A binder for this site on the cyclic AMP receptor-like protein from Vibrio faces mixed chemistry. Hydrophobic side chains on the target's helices lie beside charged residues and loops with exposed backbone groups. Covering the oily surface releases water, but any polar group buried along with it needs a new partner. All structures and effects described here are predicted, and none rests on a binding measurement.

The target sequence: MEKNQTEGQSELLSSSFEQLDPSLRAKLEGTQSKVLYAEKQYIHYAGDEAKHLFFVNRGAVRITKCSESGKEFIIKDLTQGEWFGVIGCFGGGTRPNDAIALAETELIQFSLTDFMAVADQNPQLWHCISHQLAQYVVHYNRRLEDIVFQPLMERTKAMLAQLSRWQNTDTLAMSQMDLACLLGVTKEAVGLQLNKLQAEGVISLGYKKIHIHASFDRNPTV

The starting design, a 66-residue minibinder: SEEYLRFLLAAISVYRFAKRLLKKFREEGDKNRAEQAKAVAENVYALIEDAYDLYLRYKALEEANS

The predicted pose of the binder on its target:
Amino acid sequence: MEKNQTEGQSELLSSSFEQLDPSLRAKLEGTQSKVLYAEKQYIHYAGDEAKHLFFVNRGAVRITKCSESGKEFIIKDLTQGEWFGVIGCFGGGTRPNDAIALAETELIQFSLTDFMAVADQNPQLWHCISHQLAQYVVHYNRRLEDIVFQPLMERTKAMLAQLSRWQNTDTLAMSQMDLACLLGVTKEAVGLQLNKLQAEGVISLGYKKIHIHASFDRNPTV
Amino acid sequence: SEEYLRFLLAAISVYRFAKRLLKKFREEGDKNRAEQAKAVAENVYALIEDAYDLYLRYKALEEANS
């Protein structure tokens, strides 16, 4: 079965700004400027009017959002060859997120108005942007999956610690199916969590047994 | 063009998923995960709006050049 795919990252970068037709690149160069950002310098804030598109020429950018409770969520990290700042640009919108440089970062920025004027004459440019947006959809789906599964990992850890305490032992006599029933989930779901814990070296899995090692973090009170 | 519509449908699916999770976590009183689901829903909604505008521009450009 030949599912081996392209050397992906090189091919993805090849659809970037440098891969555009030279005459199209020349048109865009008339609308661009290069801006240098220091580590931890904000590029834009959530709520800002979206006036520019950005391309990461060098360095790295973190897209974040602050929740109502004050928690900072990392939306996505971007590296060389990636575009950002497209979300919120069309229809007179505002930036949905903050953007901050993770290191010394050089961005190529484009006036949104001038960029759209060029792109309206050159569909290759819209294709590049749409490809980047497709990658964002995949990323957001993975974030939702992470949201769902994070609580199960914490519940799994807590249940193991509780069972160890109740049985007064670090070697639990139980199957993975028994644990799944206690947690109210499928065997496959809890199995994924247990395999991660075993790979980290904090538990060992055996036939109808789960051994908890000293390295296991038992939710310290301080 | 058809590829673009598949993209939009995928984004709408992700948005609906985020909204279902938001409702679920609010009903369970899990404020932290509700806030995370809400943040994703808001970003995907903005993404859908931009993608739809891009789709209309791309379709019009294809028709002008055909």
């Amino acid at each position: 079965m030949e599912k081996n795919q392209t050397e992906g990252q090189s091919e993805l970068l090849s659809s970037s700004f440098e891969q555009l037709d030279p005459s199209l690149r020349a048109k865009l160069e008339g609308t661009q400027s290069k801006v240098l950002y220091a580590e931890k310098q904000y590029i834009h804030y959530a709520g800002d009017e979206a006036k520019h598109l950005f391309f990461v020429n060098r360095g790295a950018v973190r897209i974040t959002k602050c929740s109502e409770s004050g928690k900072e969520f990392i939306i996505k990290d971007l590296t060389q060859g990636e575009w950002f700042g497209v979300i919120g640009c069309f229809g007179g919108g505002t930036r949905p997120n903050d953007a901050i440089a993770l290191a010394e970062t050089e961005l190529i920025q484009f006036s949104l108005t001038d960029f759209m004027a060029v792109a309206d004459q050159n569909p290759q440019l819209w294709h590049c942007i749409s490809h980047q947006l497709a990658q964002y959809v995949v990323h957001y789906n993975r974030r939702l999956e992470d949201i769902v599964f994070q609580p199960l990992m914490e519940r799994t850890k807590a249940m193991l610690a509780q069972l160890s305490r109740w049985q007064n032992t670090d070697t639990l006599a139980m199957s993975q199916m028994d644990l799944a029933c206690l947690l109210g989930v499928t065997k496959e779901a809890v199995g994924l969590q247990l395999n991660k814990l075993q790979a980290e070296g904090v538990i060992s899995l055996g036939y109808k047994k789960i051994h908890i090692h000293a390295s296991f973090d038992r939710n310290p009170t301080v | 063009s058809e590829e673009y519509l598949r993209f939009l449908l995928a984004a709408i699916s992700v948005y609906r998923f985020a909204k279902r999770l938001l409702k679920k976590f609010r009903e369970e009183g899990d404020k932290n995960r509700a806030e995370q689901a809400k943040a994703v829903a808001e970003n995907v909604y903005a993404l859908i709006e931009d993608a739809y505008d891009l789709y209309l521009r791309y379709k019009a450009l294809e028709e002008a050049n055909s």

The binder meets the target with two helices. Each variant is made from the working design, the best one so far, and is compared with it.

Against the working design, Ala37Thr is predicted to win on binding. In the binder's second helix, Ala37 only grazes target Ile147, and threonine brushes target Leu144 as well. Elsewhere, binder Ala46 comes to rest on target Pro96. The slightly larger side chain may fill spare room, though such light contacts hardly explain the gain. The edit is kept.

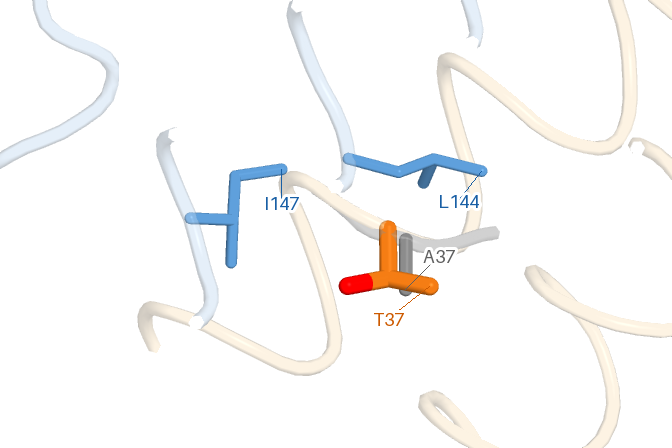
Ala37Thr beside target Leu144 and Ile147, with the old side chain in gray, the new one in orange and target residues in blue. These views use one predicted model apiece and draw its polar contacts as dashes; the text counts only contacts that most of the models share.

Thr37Tyr seems to diminish predicted affinity greatly. Threonine lightly touches target Leu144 and Ile147, whereas the tyrosine variant cannot be placed reliably on the target. A plausible reading is that a space suited to alanine or threonine cannot hold an aromatic ring. Thr37 stays.

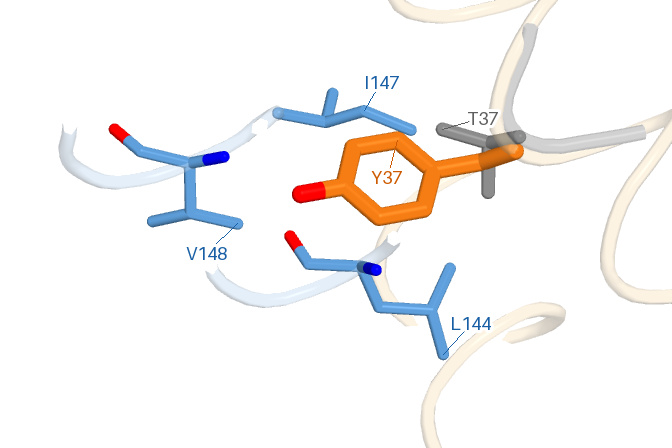
Thr37Tyr, laid onto the earlier design's pose, with target Leu144, Ile147 and Val148.

A note on Asn32Glu/Leu47Phe: computed binding goes down sharply. Both positions lie in the second helix. Binder Asn32 hydrogen-bonds to target Lys71 and the backbone of target Gly184, while glutamate finds no lasting partner, despite a charge that might suit lysine. Phe47 retains leucine's contacts with target Ile87, Leu133, Tyr136 and Val137 but loses Tyr140. Either the missing bonds or the bulkier ring could be responsible, and neither edit is kept.

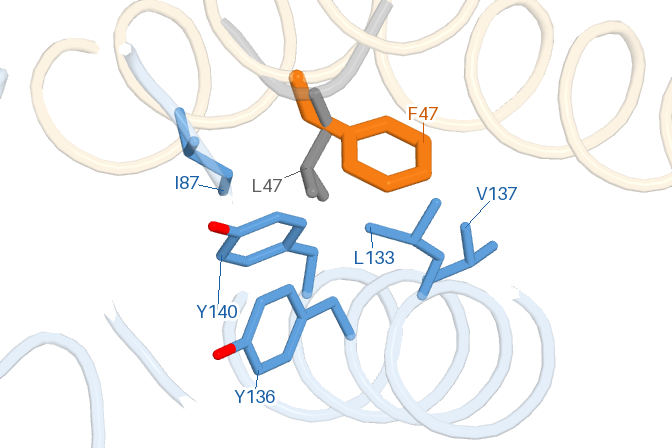
Leu47Phe among target Ile87, Leu133, Tyr136, Val137 and Tyr140.

Let's talk about Leu21Lys. It is predicted to hurt binding badly. Leu21, in the binder's first helix, lies against target Leu144 and Val148. With lysine there, the binder adopts a different pose, and the new side chain forms a salt bridge with target Asp120. Burying a charge in the original oily patch is probably too costly, so the new salt bridge is best read as a sign of displacement. Leucine is retained.

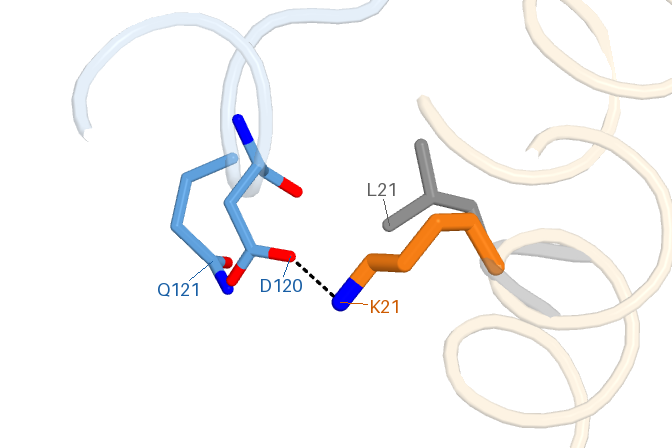
Leu21Lys, with the old binder laid onto the new pose, near target Asp120 and Gln121.

In models of the complex, the Phe17Leu/Arg57Glu variant binds far less favorably than the working design. Position 17, in the first helix, still touches target Leu144, and position 57, in the second, still touches target Met116. However, binder Glu3 and Tyr4 lose hydrogen bonds to target His127 and Trp126, respectively. Arg57 pairs with target Asp120 in the starting design, so glutamate may be repelled there, but the two edits cannot be separated. Both are dropped.

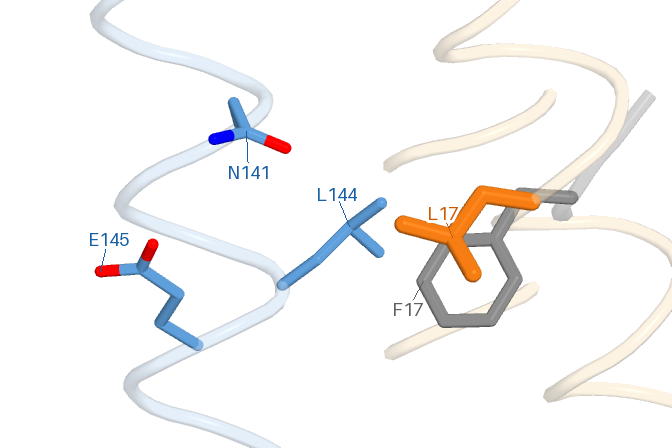
Phe17Leu beside target Asn141, Leu144 and Glu145.

Compared with the working design, Asn43Asp is expected to win on binding. Midway along the binder's second helix, Asn43 hydrogen-bonds to target Asn97 and Tyr140 and leans on that tyrosine. Aspartate, nearly identical in shape, preserves all this and adds a salt bridge to target Lys65. The gain probably comes from adding a complementary charge without giving up those bonds. Asp43 is carried forward.

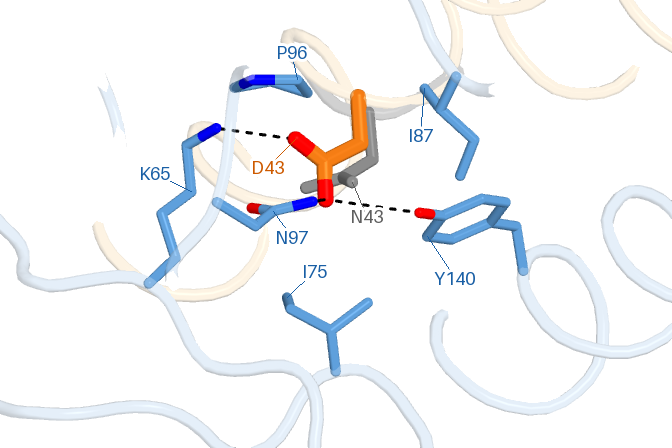
Asn43Asp with target Lys65, Asn97, Tyr140 and their neighbors.

Leu47Gly appears to diminish modelled affinity severely. Binder Leu47 nestles among target Ile87, Tyr136, Val137 and Tyr140, whereas glycine scarcely reaches Ile87. Binder Asp43 also loses its hydrogen bond to target Tyr140. Removing the side chain likely leaves a hydrophobic cavity, and glycine's flexibility may weaken the helix too. The edit is discarded.

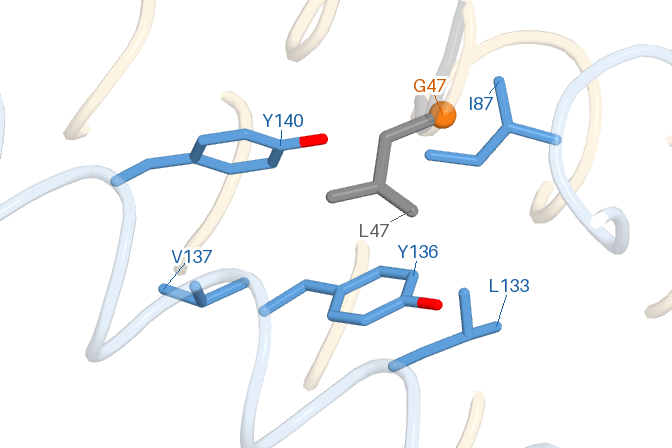
Leu47Gly among target Ile87, Leu133, Tyr136, Val137 and Tyr140.

With Phe17Arg, predicted binding stays about where it was. Like phenylalanine, arginine rests on target Leu144, and it adds a hydrogen bond to target Asn141. Its long carbon stem can presumably stand in for the ring, while the new bond may only repay the cost of displacing water. With no clear gain, Phe17 remains.

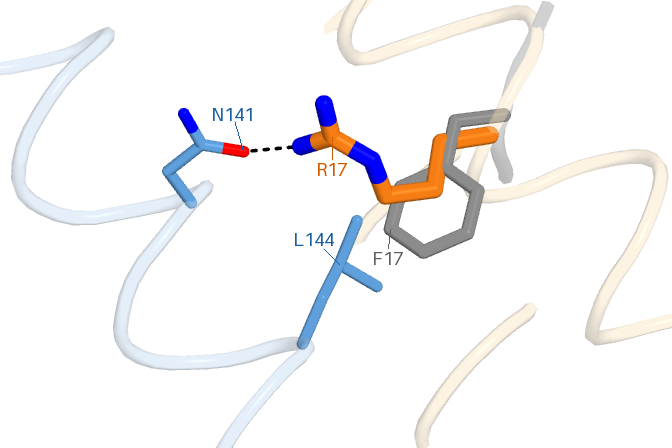
Phe17Arg beside target Asn141 and Leu144.

Consider Ala10Met/Asp50Asn. It makes little difference to computed binding. In the first helix, methionine settles against target Val137, which alanine only skims. In the second, Asp50 contacts target Ile87 and Phe90 and hydrogen-bonds to the backbone of Gly88; asparagine trades these for a backbone bond to target Gly91. Both edits could be neutral, or a gain could cancel a loss. Neither is adopted.

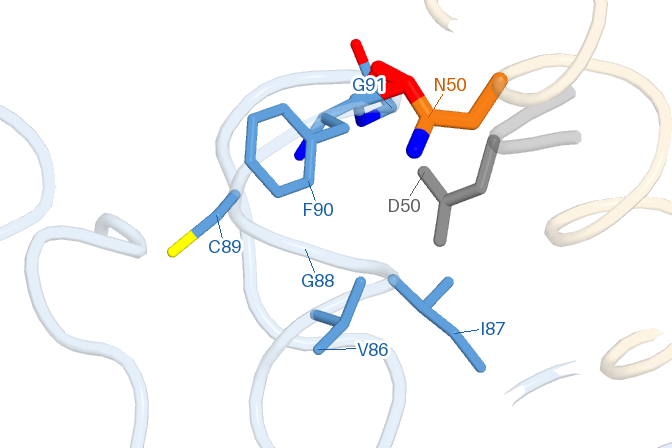
Asp50Asn beside the target loop from Val86 to Gly91.

In the modelled complex, Asn32Lys/Gln36Thr binds much less favorably than the working design. Early in the second helix, Lys32 replaces a hydrogen bond to target Lys71 with a close approach of two positive charges. Thr36 still touches target Phe73 and Ile147 but lacks glutamine's hydrogen bond to target Arg143. Repulsion and shorter reach may both contribute, and the pair is set aside.

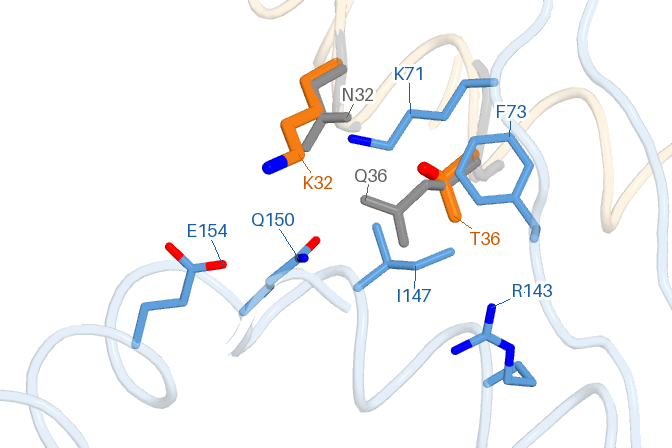
Asn32Lys/Gln36Thr with target Lys71, Phe73, Arg143, Ile147 and nearby residues.

Against the working design, Gln36His likely loses on predicted binding. Histidine reproduces glutamine's contacts with target Phe73 and Ile147 and its hydrogen bond to Arg143. Binder Val40 loses touch with target Arg143, but that also happens in the neutral Ala10Met/Asp50Asn variant, so the contacts do not explain this result. Gln36 stays.

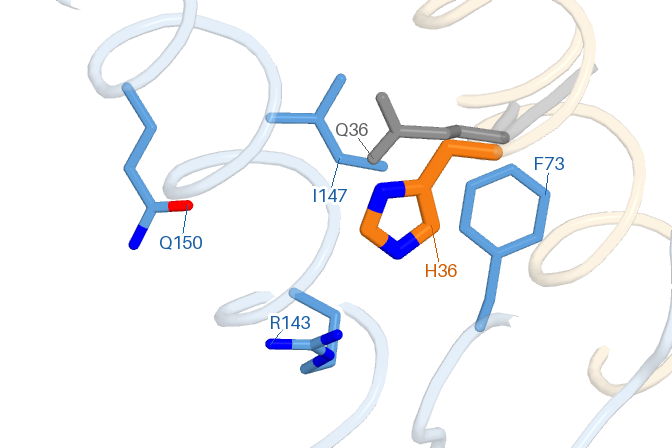
Gln36His with target Phe73, Arg143, Ile147 and Gln150.

Glu3Arg/Ala18Lys seems to cut expected affinity steeply. In the binder's first helix, Glu3 hydrogen-bonds to target His127 and Ser130, and Ala18 sits against target Leu144. The variant has no trustworthy pose from which to read new contacts. Reversing one charge could break those bonds, and pushing a long charged side chain toward leucine could spoil the fit. Neither edit goes forward.

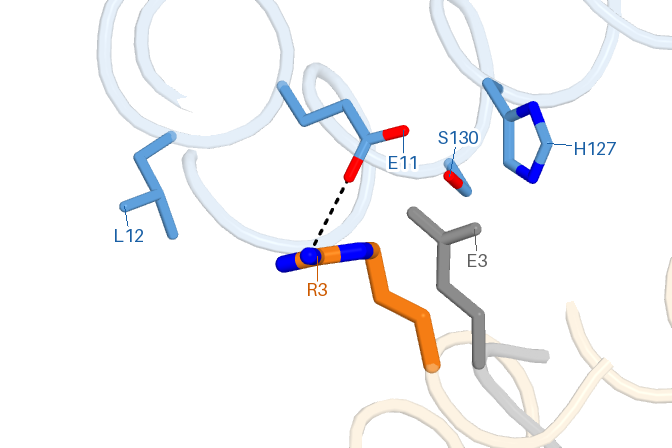
Glu3Arg with target Glu11, Leu12, His127 and Ser130.

A note on Glu35Met/Leu47Lys: predicted binding falls a long way. In the binder's second helix, Glu35 lies against target Ser67 and Phe73 and hydrogen-bonds to Ser69, while methionine only brushes target Ser67 and Lys71. Lys47 holds on to target Tyr136 and Tyr140 but loses Ile87 and Val137. A charge in this hydrophobic pocket is a likely cost, though the loss at binder position 35 may matter too. The working design is unchanged.

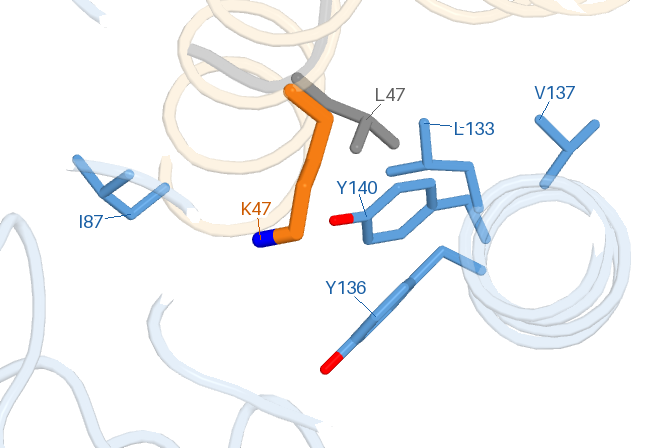
Leu47Lys among target Ile87, Leu133, Tyr136, Val137 and Tyr140.

Let's turn to Asp43Ser. It hurts modelled binding. Serine keeps the hydrogen bond to target Asn97 and still touches Tyr140, but gives up both the bond to that tyrosine and the salt bridge to target Lys65. Together with the asparagine comparison, this suggests that the position rewards negative charge and enough length to reach its partners. Asp43 is retained.

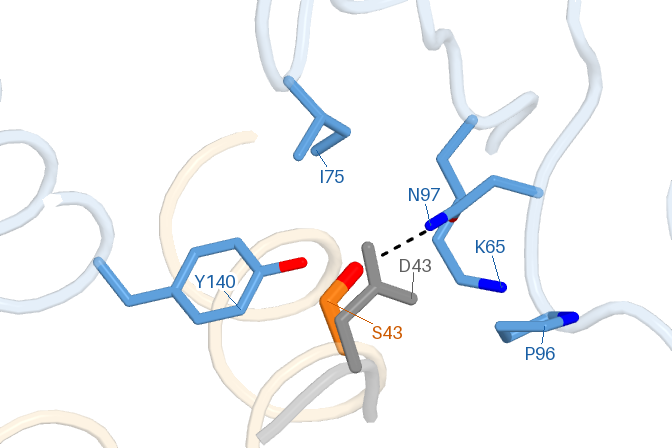
Asp43Ser with target Lys65, Ile75, Pro96, Asn97 and Tyr140.

In models of the complex, Phe7Leu/Tyr58Val binds more favorably than the working design. In the first helix, Leu7 keeps phenylalanine's contacts with target Leu133 and Ala134 and exchanges Val137 for Ser130. In the second, Val58 still touches target Trp126 but lacks tyrosine's hydrogen bond to His127. Binder Glu3 and Tyr4 make new contacts with that histidine. Smaller side chains may let this end of the binder settle differently, although neither edit can be credited alone. Both are kept.

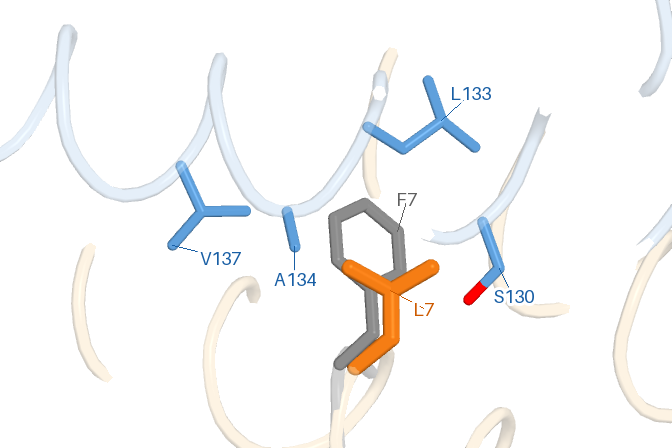
Phe7Leu beside target Ser130, Leu133, Ala134 and Val137.

Set against the working design, Thr37Ala/Asp53Ser is predicted to win on binding. Binder position 37 returns to alanine and still only grazes target Leu144 and Ile147. Farther along the second helix, Asp53 rests on target Phe90, whereas serine hydrogen-bonds to that residue's backbone. A small hydroxyl may suit this loop, but contacts also shift around binder Glu3 and Tyr4, and serine is never tested alone. Both edits are carried forward.

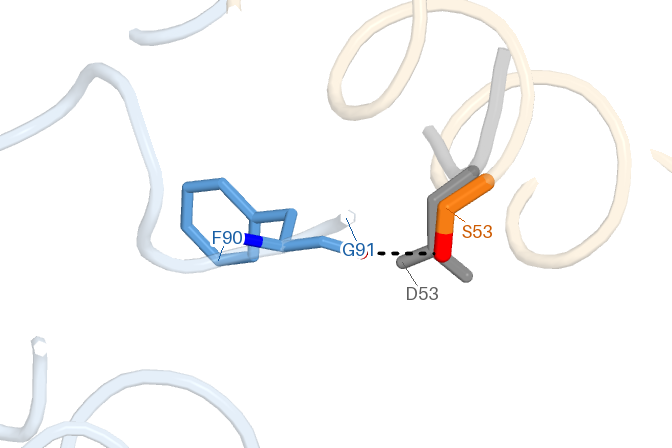
Asp53Ser beside target Phe90 and Gly91.

Asp50Phe seems to diminish computed affinity. Binder Asp50 now hydrogen-bonds to the backbone of target Gly88, Phe90 and Gly91. Phenylalanine loses these bonds while reaching target Val86, Ile129 and Leu133, and binder Glu3 loses its bonds to target His127 and Ser130. The added hydrophobic contact apparently fails to make up for the lost polar partners. Asp50 stays.

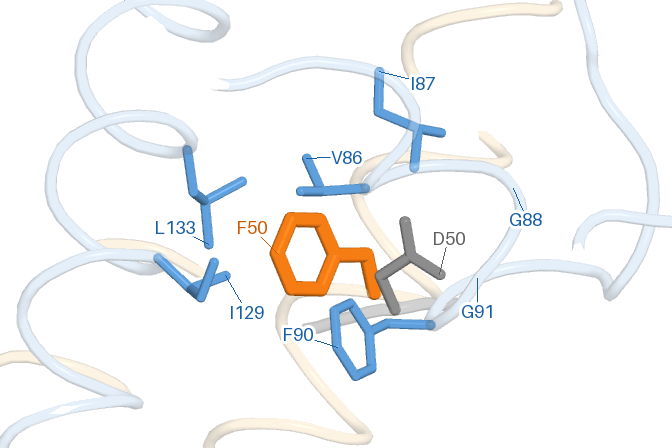
Asp50Phe with target Val86, Ile87, Gly88, Phe90, Gly91, Ile129 and Leu133.

The best design overall carries Phe7Leu/Asn43Asp/Asp53Ser/Tyr58Val, with position 37 back at its original alanine. It is predicted to bind far better than the start, and its interface is modelled with confidence.

Its sequence: SEEYLRLLLAAISVYRFAKRLLKKFREEGDKNRAEQAKAVAEDVYALIEDAYSLYLRVKALEEANS

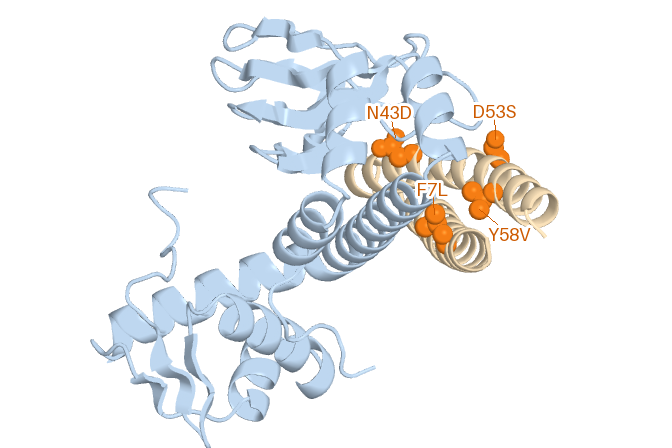
The whole final complex, with the target in pale blue, the binder in pale orange and the side chains that differ from the start as orange spheres.

The predictions favor a binder that meets this target's helices with well-sized hydrophobic side chains. Binder Leu47 fills the pocket around target Ile87, Tyr136 and Val137, and every variant replacing it fares far worse, though only glycine is tested alone. Binder Leu21 covers target Leu144 and Val148, where lysine is strongly disfavored. Binder position 37 does best kept small, while position 17 accepts arginine as readily as phenylalanine. At binder positions 7 and 58, leucine and valine together are preferred to the original aromatics.

Around that core, the predictions favor closely matched polar groups. The clearest is binder Asp43, which engages target Lys65, Asn97 and Tyr140. Binder Asp50, and more tentatively Ser53, supply partners for the target's loop backbone around Phe90. Gln36 is preferred to histidine, and binder Glu3, Asn32, Glu35 and Arg57 seem worth preserving, although their evidence comes from paired edits. The changes to avoid are those that hollow out the core, put charge on its oily patches, crowd a small position, bring like charges together or trade the loop's hydrogen bonds for hydrophobic bulk.